# A minibinder against serine acetyltransferase

The target was a serine acetyltransferase from Bacillaceae, possibly a single domain of it; the enzyme acetylates serine on the way to cysteine. The site combined strand residues with surrounding loops and offered both polar and nonpolar side chains.

Target sequence: MLPELYYQRLLRKSEYLKSQGKKSAFASKRYNWSLRKLKQVGSKLGFSIHPQSFGPGLKIPHYGSVTVNKKARIGKNCEIHSGVNIGAHKGVAPKIGNNVYIGPGAKIFGNVKIGNNVSIGANSVVTKDLPDNVTVVGVPAKIIKTNTKSQSRRGYDIVKERRQESMSES

The starting minibinder had 78 residues and faced the site with four strands and a loop.

Starting sequence: MKEIIIKILKEPDFVVIQAQAKDIDEITPEIMEEYRQEMEKAVEEVARENGLEDWEIEFKTLNQLGNDLTLNVLFVKN

The predicted pose of the binder on its target:
């Protein structure tokens, strides 16, 4: 089994157990055990991700360093790659919408609001708000195109969409 | 060794310095370590030139993407 898939299963199990902990002391103890395991596996893989930071459909394609501040909130169907940091500044962490692709090595830092259907290119640095339906790259991250379809699918889906848009615009 | 290109993003409370080398022929662990050391040295020099010696490093990460190496360093003001 791929270690990153095992980690994702632990993450979702911990979220389920957290929702059940209010129902009994036994459920609360199971949650605490699951958190210890999550942290143990995470430290080996380079993951620092907290339960309930991500909505449903999170995809982590590869093991590697992924660090997400506990106050960050990310919507549904996020795809997040290795080397990504989502960090707080002065106690405020990013709020990120649905269907967002976060490329390898990207940094998202501080009090920023990122919309839906956003693609963040590899090694980009995002420190300002981003609207819905954009692709950004660079340092600082700058909008390079407007998206018309969901960006949070697998990398294959994103490459295919870019190819089609490039051809239609010429 | 390929040229190390530096980009800097300056904000009042934080600074990002990115070092990048592109089109490296073969990235072995030994080659990666050589680039890491040179990139860190370059970032430290730029940090000194910009008065960041007393700033905290929030994160420092080296990322390989294909034949490219990228070092990102985020400095935050104390």
């Amino acid at each position: 089994m791929l270690p990153e898939l095992y980690y994702q299963r632990l993450l979702r199990k911990s979220e389920y157990l957290k929702s059940q902990g209010k129902k009994s002391a036994f459920a609360s103890k199971r949650y605490n055990w699951s958190l210890r395991k999550l942290k143990q596996v995470g430290s080996k893989l380079g993951f620092s991700i907290h339960p309930q930071s991500f909505g449903p459909g999170l995809k982590i394609p590869h093991y590697g360093s992924v660090t997400v501040n506990k106050k960050a909130r990310i919507g549904k169907n996020c795809e997040i790659h290795s080397g990504v940091n989502i960090g707080a500044h002065k106690g405020v962490a990013p709020k990120i919408g649905n269907n967002v692709y976060i490329g390898p090595g990207a940094k998202i830092f501080g009090n920023v609001k990122i919309g839906n259907n956003v693609s963040i290119g590899a090694n980009s640095v995002v420190t300002k708000d981003l609207p819905d339906n954009v692709t950004v790259v660079g340092v600082p991250a700058k909008i390079i195109k407007t998206n018309t379809k969901s960006q949070s699918r697998r990398g294959y889906d994103i490459v295919k969409e870019r190819r089609q848009e490039s051809m239609s615009e010429s | 060794m390929k040229e190390i290109i530096i980009k800097i993003l300056k904000e009042p409370d934080f600074v990002v310095i990115q070092a990048q080398a592109k089109d490296i022929d073969e990235i072995t662990p030994e080659i990666m370590e050589e680039y890491r050391q040179e990139m860190e040295k370059a970032v430290e020099e730029v940090a000194r030139e910009n008065g960041l010696e007393d700033w905290e490093i929030e994160f420092k990460t080296l990322n390989q993407l294909g034949n490219d190496l990228t070092l990102n360093v985020l400095f935050v003001k104390n």

All structures and binding effects described here were computed, and none was measured. At each step, a script mutated the best design so far, the incumbent, and the variant was compared with it. Mutations always refer to the binder. They came in pairs, so neither partner's effect was isolated.

## The loop and the third strand

When E11→D/D13→H was put into the binder, predicted affinity fell. Binder E11, on the first strand, had formed a salt bridge with target K128, while loop residue D13 lay against target K90 and paired with its charge. The variant could not be placed reliably on the target. Aspartate has less reach than glutamate and histidine is mostly neutral, so either ion pair might have suffered.

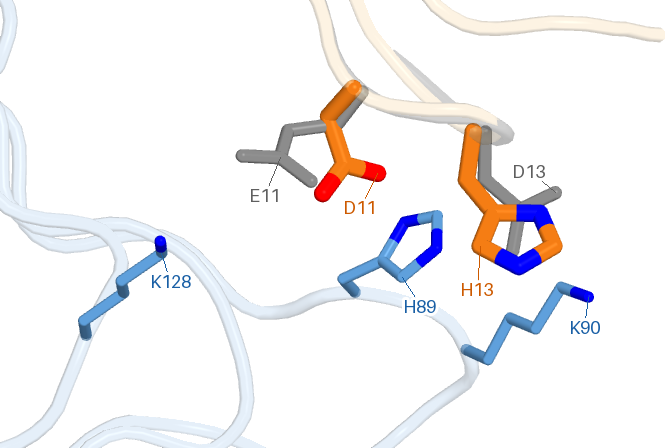
E11→D/D13→H near target H89, K90 and K128, with old side chains gray, new ones orange and target residues blue. These views use one predicted model apiece and draw its polar contacts as dashes; the text follows the consensus of the predictions, so the two can differ.

Computed against the incumbent, K7→R/F59→Q was strongly negative for binding. Binder K7, on the first strand, had no lasting target contact, but F59, on the third, rested against target N85 and K107. No dependable complex emerged. An aromatic ring can cover the hydrocarbon stem of a lysine, and glutamine probably replaced that surface poorly.

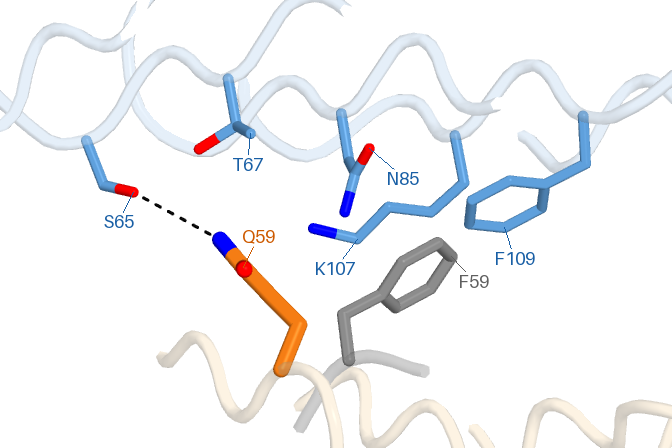
F59→Q beside target N85, K107 and F109.

The D13→L/N63→Y variant was predicted to be a far worse binder than the incumbent, and its position on the target was uncertain. Leucine removed the charge that had paired with target K90. On the third strand, binder N63 had hydrogen-bonded to target N123, an arrangement that the much longer tyrosine was unlikely to reproduce.

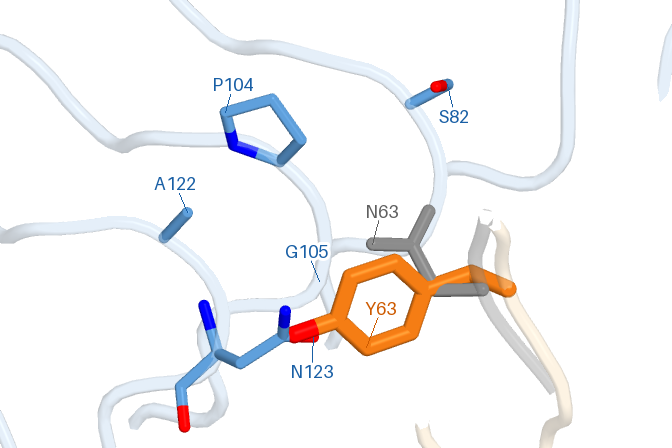
N63→Y near target P104, A122 and N123, with the variant superimposed on the earlier design's pose.

## Across the binder's sheet

Modeling suggested that, upon V16→L/L65→A, the binder lost affinity. Binder V16, on the second strand, had sat against target V125, and L65, on the third, had only grazed target P104 and A122. The model gave no trustworthy arrangement to inspect. Leucine might have crowded the valine contact, or alanine might have been too short to reach the proline.

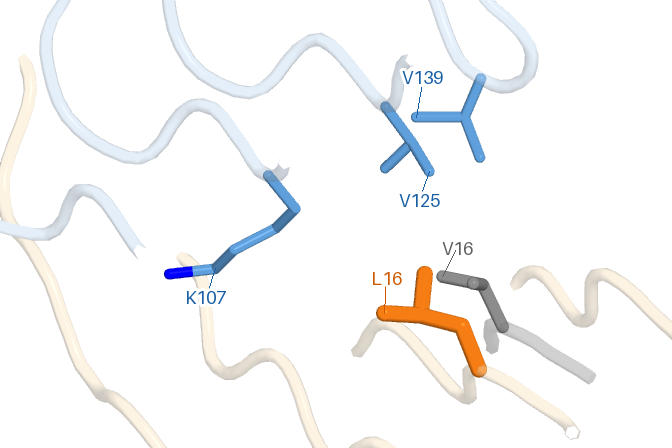
V16→L near target K107, V125 and V139.

Next to the incumbent, F14→Q/F59→Y was predicted to bind much more weakly, with no well-defined docking. Binder F14, on the second strand, had covered target F109 and T127, and glutamine exchanged its ring for a polar amide. Tyrosine kept the ring that had met target N85 and K107, adding only a hydroxyl. Losing F14 was thus the more drastic chemical change, although the hydroxyl could also have interfered.

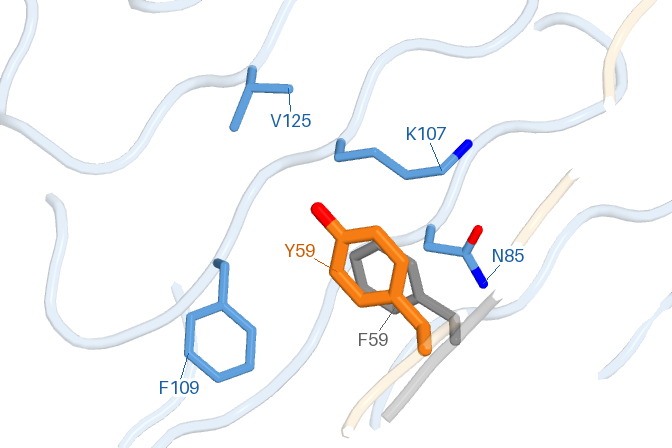
F59→Y near target N85, K107, F109 and V125.

Given D13→F/E58→Q, the variant was expected to fall far short of the incumbent. Binder E58, on the third strand, had only brushed target F109, and glutamine preserved its size. Phenylalanine, however, could not form the salt bridge to target K90. The complex was unresolved, but that missing charge seemed the likelier cause.

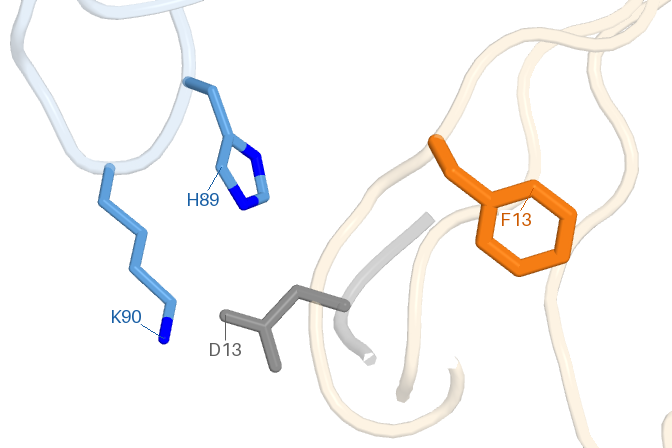
D13→F beside target H89 and K90, with the variant overlaid on the earlier design's pose.

Introducing E11→Y/T70→N lowered predicted affinity and left the binder's placement in doubt. Tyrosine gave up the charge facing target K128. On the fourth strand, binder T70 had both nestled against target N123 and hydrogen-bonded to it. Asparagine can also form hydrogen bonds, but it lacks threonine's methyl group and branched shape, which may have mattered. The starting design remained the incumbent.

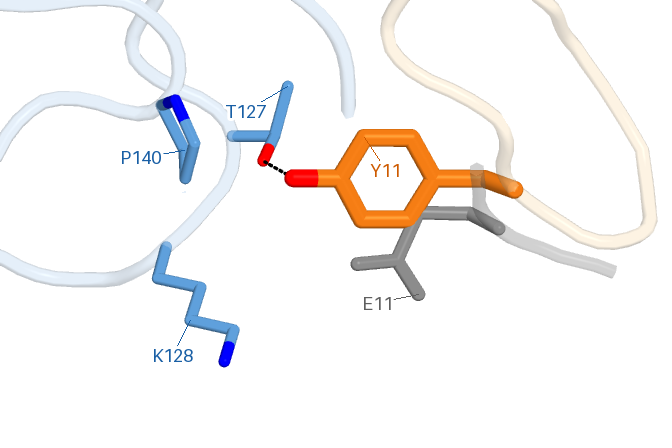
E11→Y near target T127, K128 and P140.

## The sheet and the helix

Compared with the incumbent, V46→I/L65→V was computed to be positive for binding. Position 46, in the binder's first helix, had no persistent target contact before or after. At position 65, leucine's glancing approach to target P104 and A122 gave way to valine seated against P104. Valine is compact and well suited to strands, so it plausibly fitted the proline better, though I46 might have helped through the fold. Both mutations were carried forward.

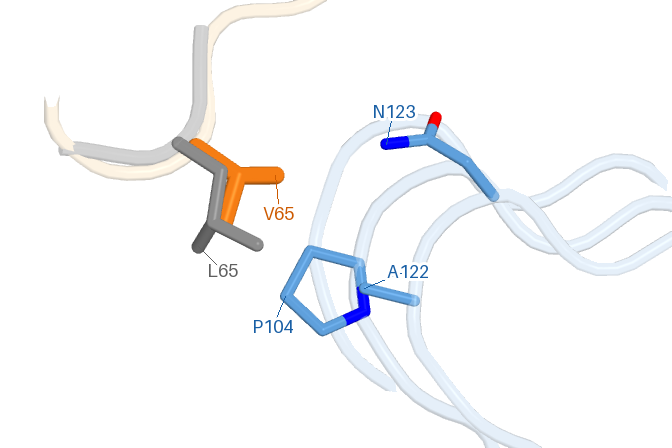
L65→V near target P104, A122 and N123.

The E11→G/V76→F variant was a worse binder than the new incumbent in the prediction. In that incumbent, binder E11 only skimmed target K128, and glycine made no steady contact. On the fourth strand, F76 pressed against target H89 and F109, which valine had scarcely reached. Binder D13 also gained a hydrogen bond to target H89, and binder V16 met target F109. These added contacts did not explain the decline. Glycine may have loosened the first strand, but the cause was unclear and the pair was dropped.

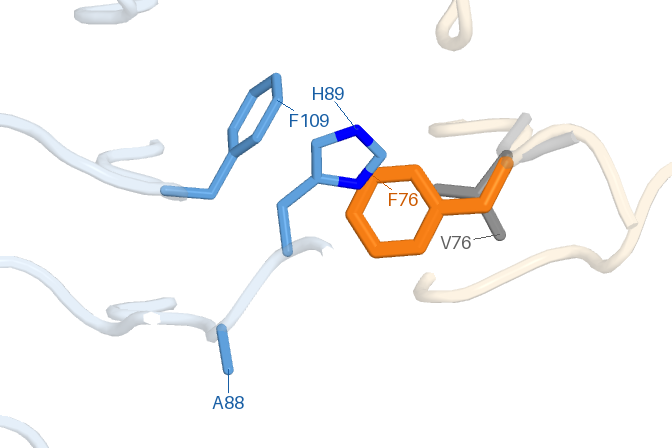
V76→F near target A88, H89 and F109.

Upon I5→E/M39→F, the modeled binder gained affinity. Neither position 5, on the first strand, nor position 39, in the first helix, held a contact with the target in either design. Elsewhere, binder K7 came to lie against target V139. The benefit was presumably indirect, perhaps a small adjustment of the fold. This variant became the incumbent.

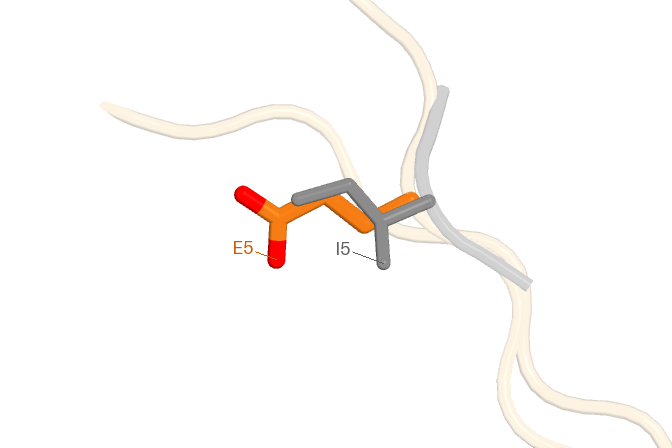
I5→E, with no target residue near enough to be drawn.

## The loop and the strands facing the target's lysines and F109

Relative to the incumbent, D13→R/L74→W was predicted to bind far worse. Arginine put a positive charge where aspartate had paired with target K90. On the fourth strand, binder L74 had leaned on target F109, and tryptophan demanded considerably more room. No credible complex was obtained, so repulsion and crowding both remained possible.

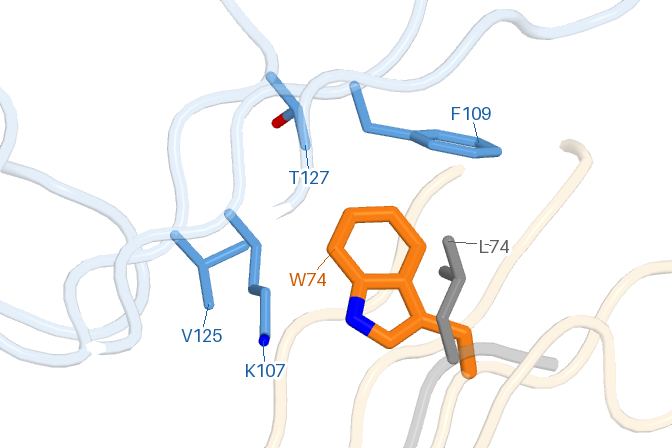
L74→W near target K107, F109, V125 and T127.

With D13→Q/N63→S, the variant was expected to trail the incumbent by a wide margin, and its binding mode was uncertain. Both positions stayed polar. Yet glutamine had no charge to offer target K90, and serine might have been too short to keep the hydrogen bond to target N123. Polarity alone did not appear sufficient at both sites.

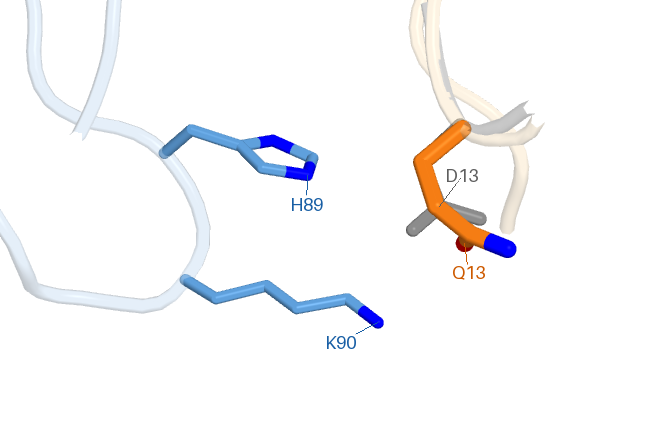
D13→Q beside target H89 and K90.

When D13→L/E58→H was put into the binder, predicted affinity dropped sharply. The variant found no convincing seat on the target. Histidine replaced a glutamate that had only fringed target F109, while leucine again removed the ionic partner of target K90. The recurrence of a large loss with L13, now beside a different mutation, cast suspicion on the loop change.

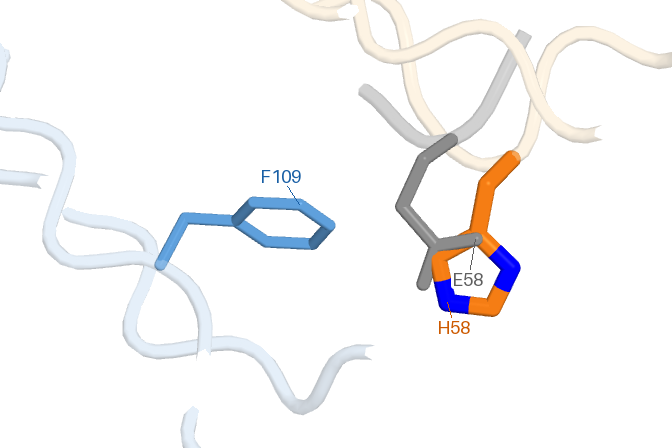
E58→H near target F109, with the variant placed on the earlier design's pose.

Computed against the incumbent, D13→N/T61→A was heavily unfavorable for binding and gave no reliable structure of the complex. Asparagine nearly matches aspartate in shape but could not supply a charge to target K90. Alanine removed the hydroxyl through which binder T61, on the third strand, had hydrogen-bonded to target K107. Either loss could have been responsible.

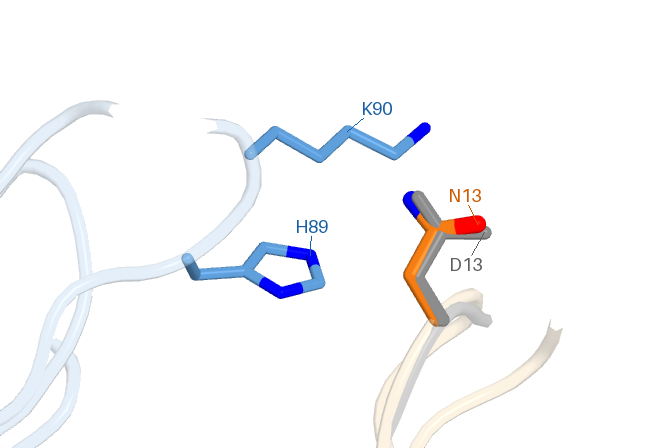
D13→N beside target H89 and K90.

The T61→K/V65→I variant was modeled as a much poorer binder than the incumbent, with its orientation unsettled. Lysine replaced the hydrogen-bond partner of target K107 with a like charge, which probably repelled it. Isoleucine added a carbon to the valine resting on target P104 and might also have disturbed that fit.

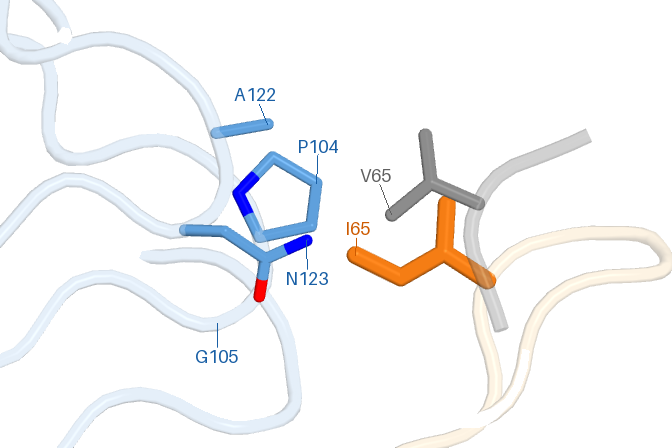
V65→I near target P104, G105, A122 and N123.

Modeling suggested that, upon E11→L/L74→G, the binder gained affinity. Binder E11, which in this incumbent formed a salt bridge with target K128, became a leucine lying against target T127. Glycine relinquished the contact between binder position 74 and target F109. Meanwhile, binder E58 settled against F109, and binder F14 lost a contact with target H89. Leucine may have suited threonine's methyl group, and the space left at 74 may have let the surfaces resettle. Both mutations were kept.

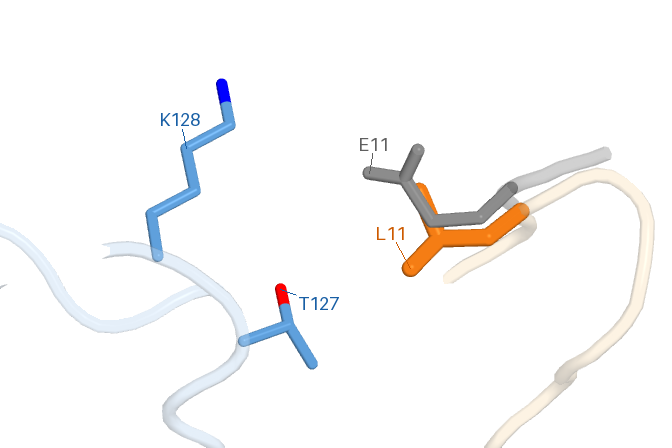
E11→L near target T127 and K128.

## The resulting interface

The best design carried I5→E/E11→L/M39→F/V46→I/L65→V/L74→G. It was predicted to bind far better than the starting design, and its interface was modeled with confidence.

Final sequence: MKEIEIKILKLPDFVVIQAQAKDIDEITPEIMEEYRQEFEKAVEEIARENGLEDWEIEFKTLNQVGNDLTLNVGFVKN

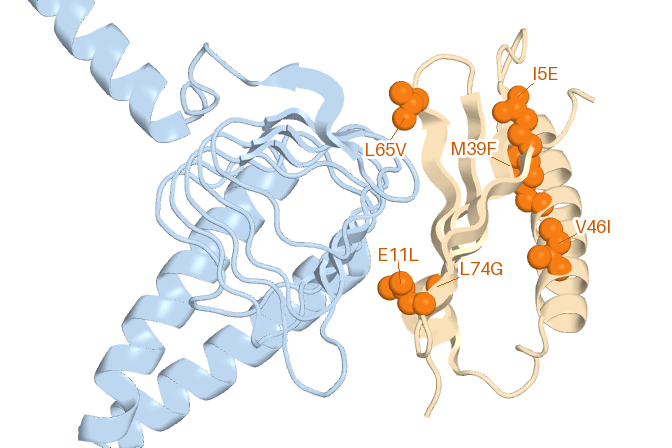
The final complex, with the target pale blue, the binder pale orange and side chains that differ from the start as orange spheres.

## What the predictions favored at this site

The predictions favored aspartate at binder position 13, opposite target K90. Every replacement tried there accompanied a loss, although none was tested alone. The salt bridge to target K128 was dispensable: leucine at binder 11, facing target T127, succeeded together with glycine at 74, whereas pairs containing aspartate, tyrosine or glycine at 11 did not.

Nonpolar contacts were carried by binder F14 against target F109 and T127, F59 against target N85 and K107, and the compact V65 against target P104. Binder L9 and V16 covered target V125, with L9 also reaching target P140. Binder K7 met target V139, and binder E58 and V76 adjoined target F109.

Polar contacts called for neutral hydrogen-bonding side chains. Binder T61 engaged target K107, which binder N72 also lay against. Binder N63, T70 and N72 bonded to target N123, and binder Q18 to its backbone.

Subject to the pairing of mutations, the predictions argued against positive charges at binder 13 or 61, glutamine in place of the rings at 14 or 59, and resizing N63. They also discouraged extra bulk at 74 or 76, even where it visibly added contact, as F76 did.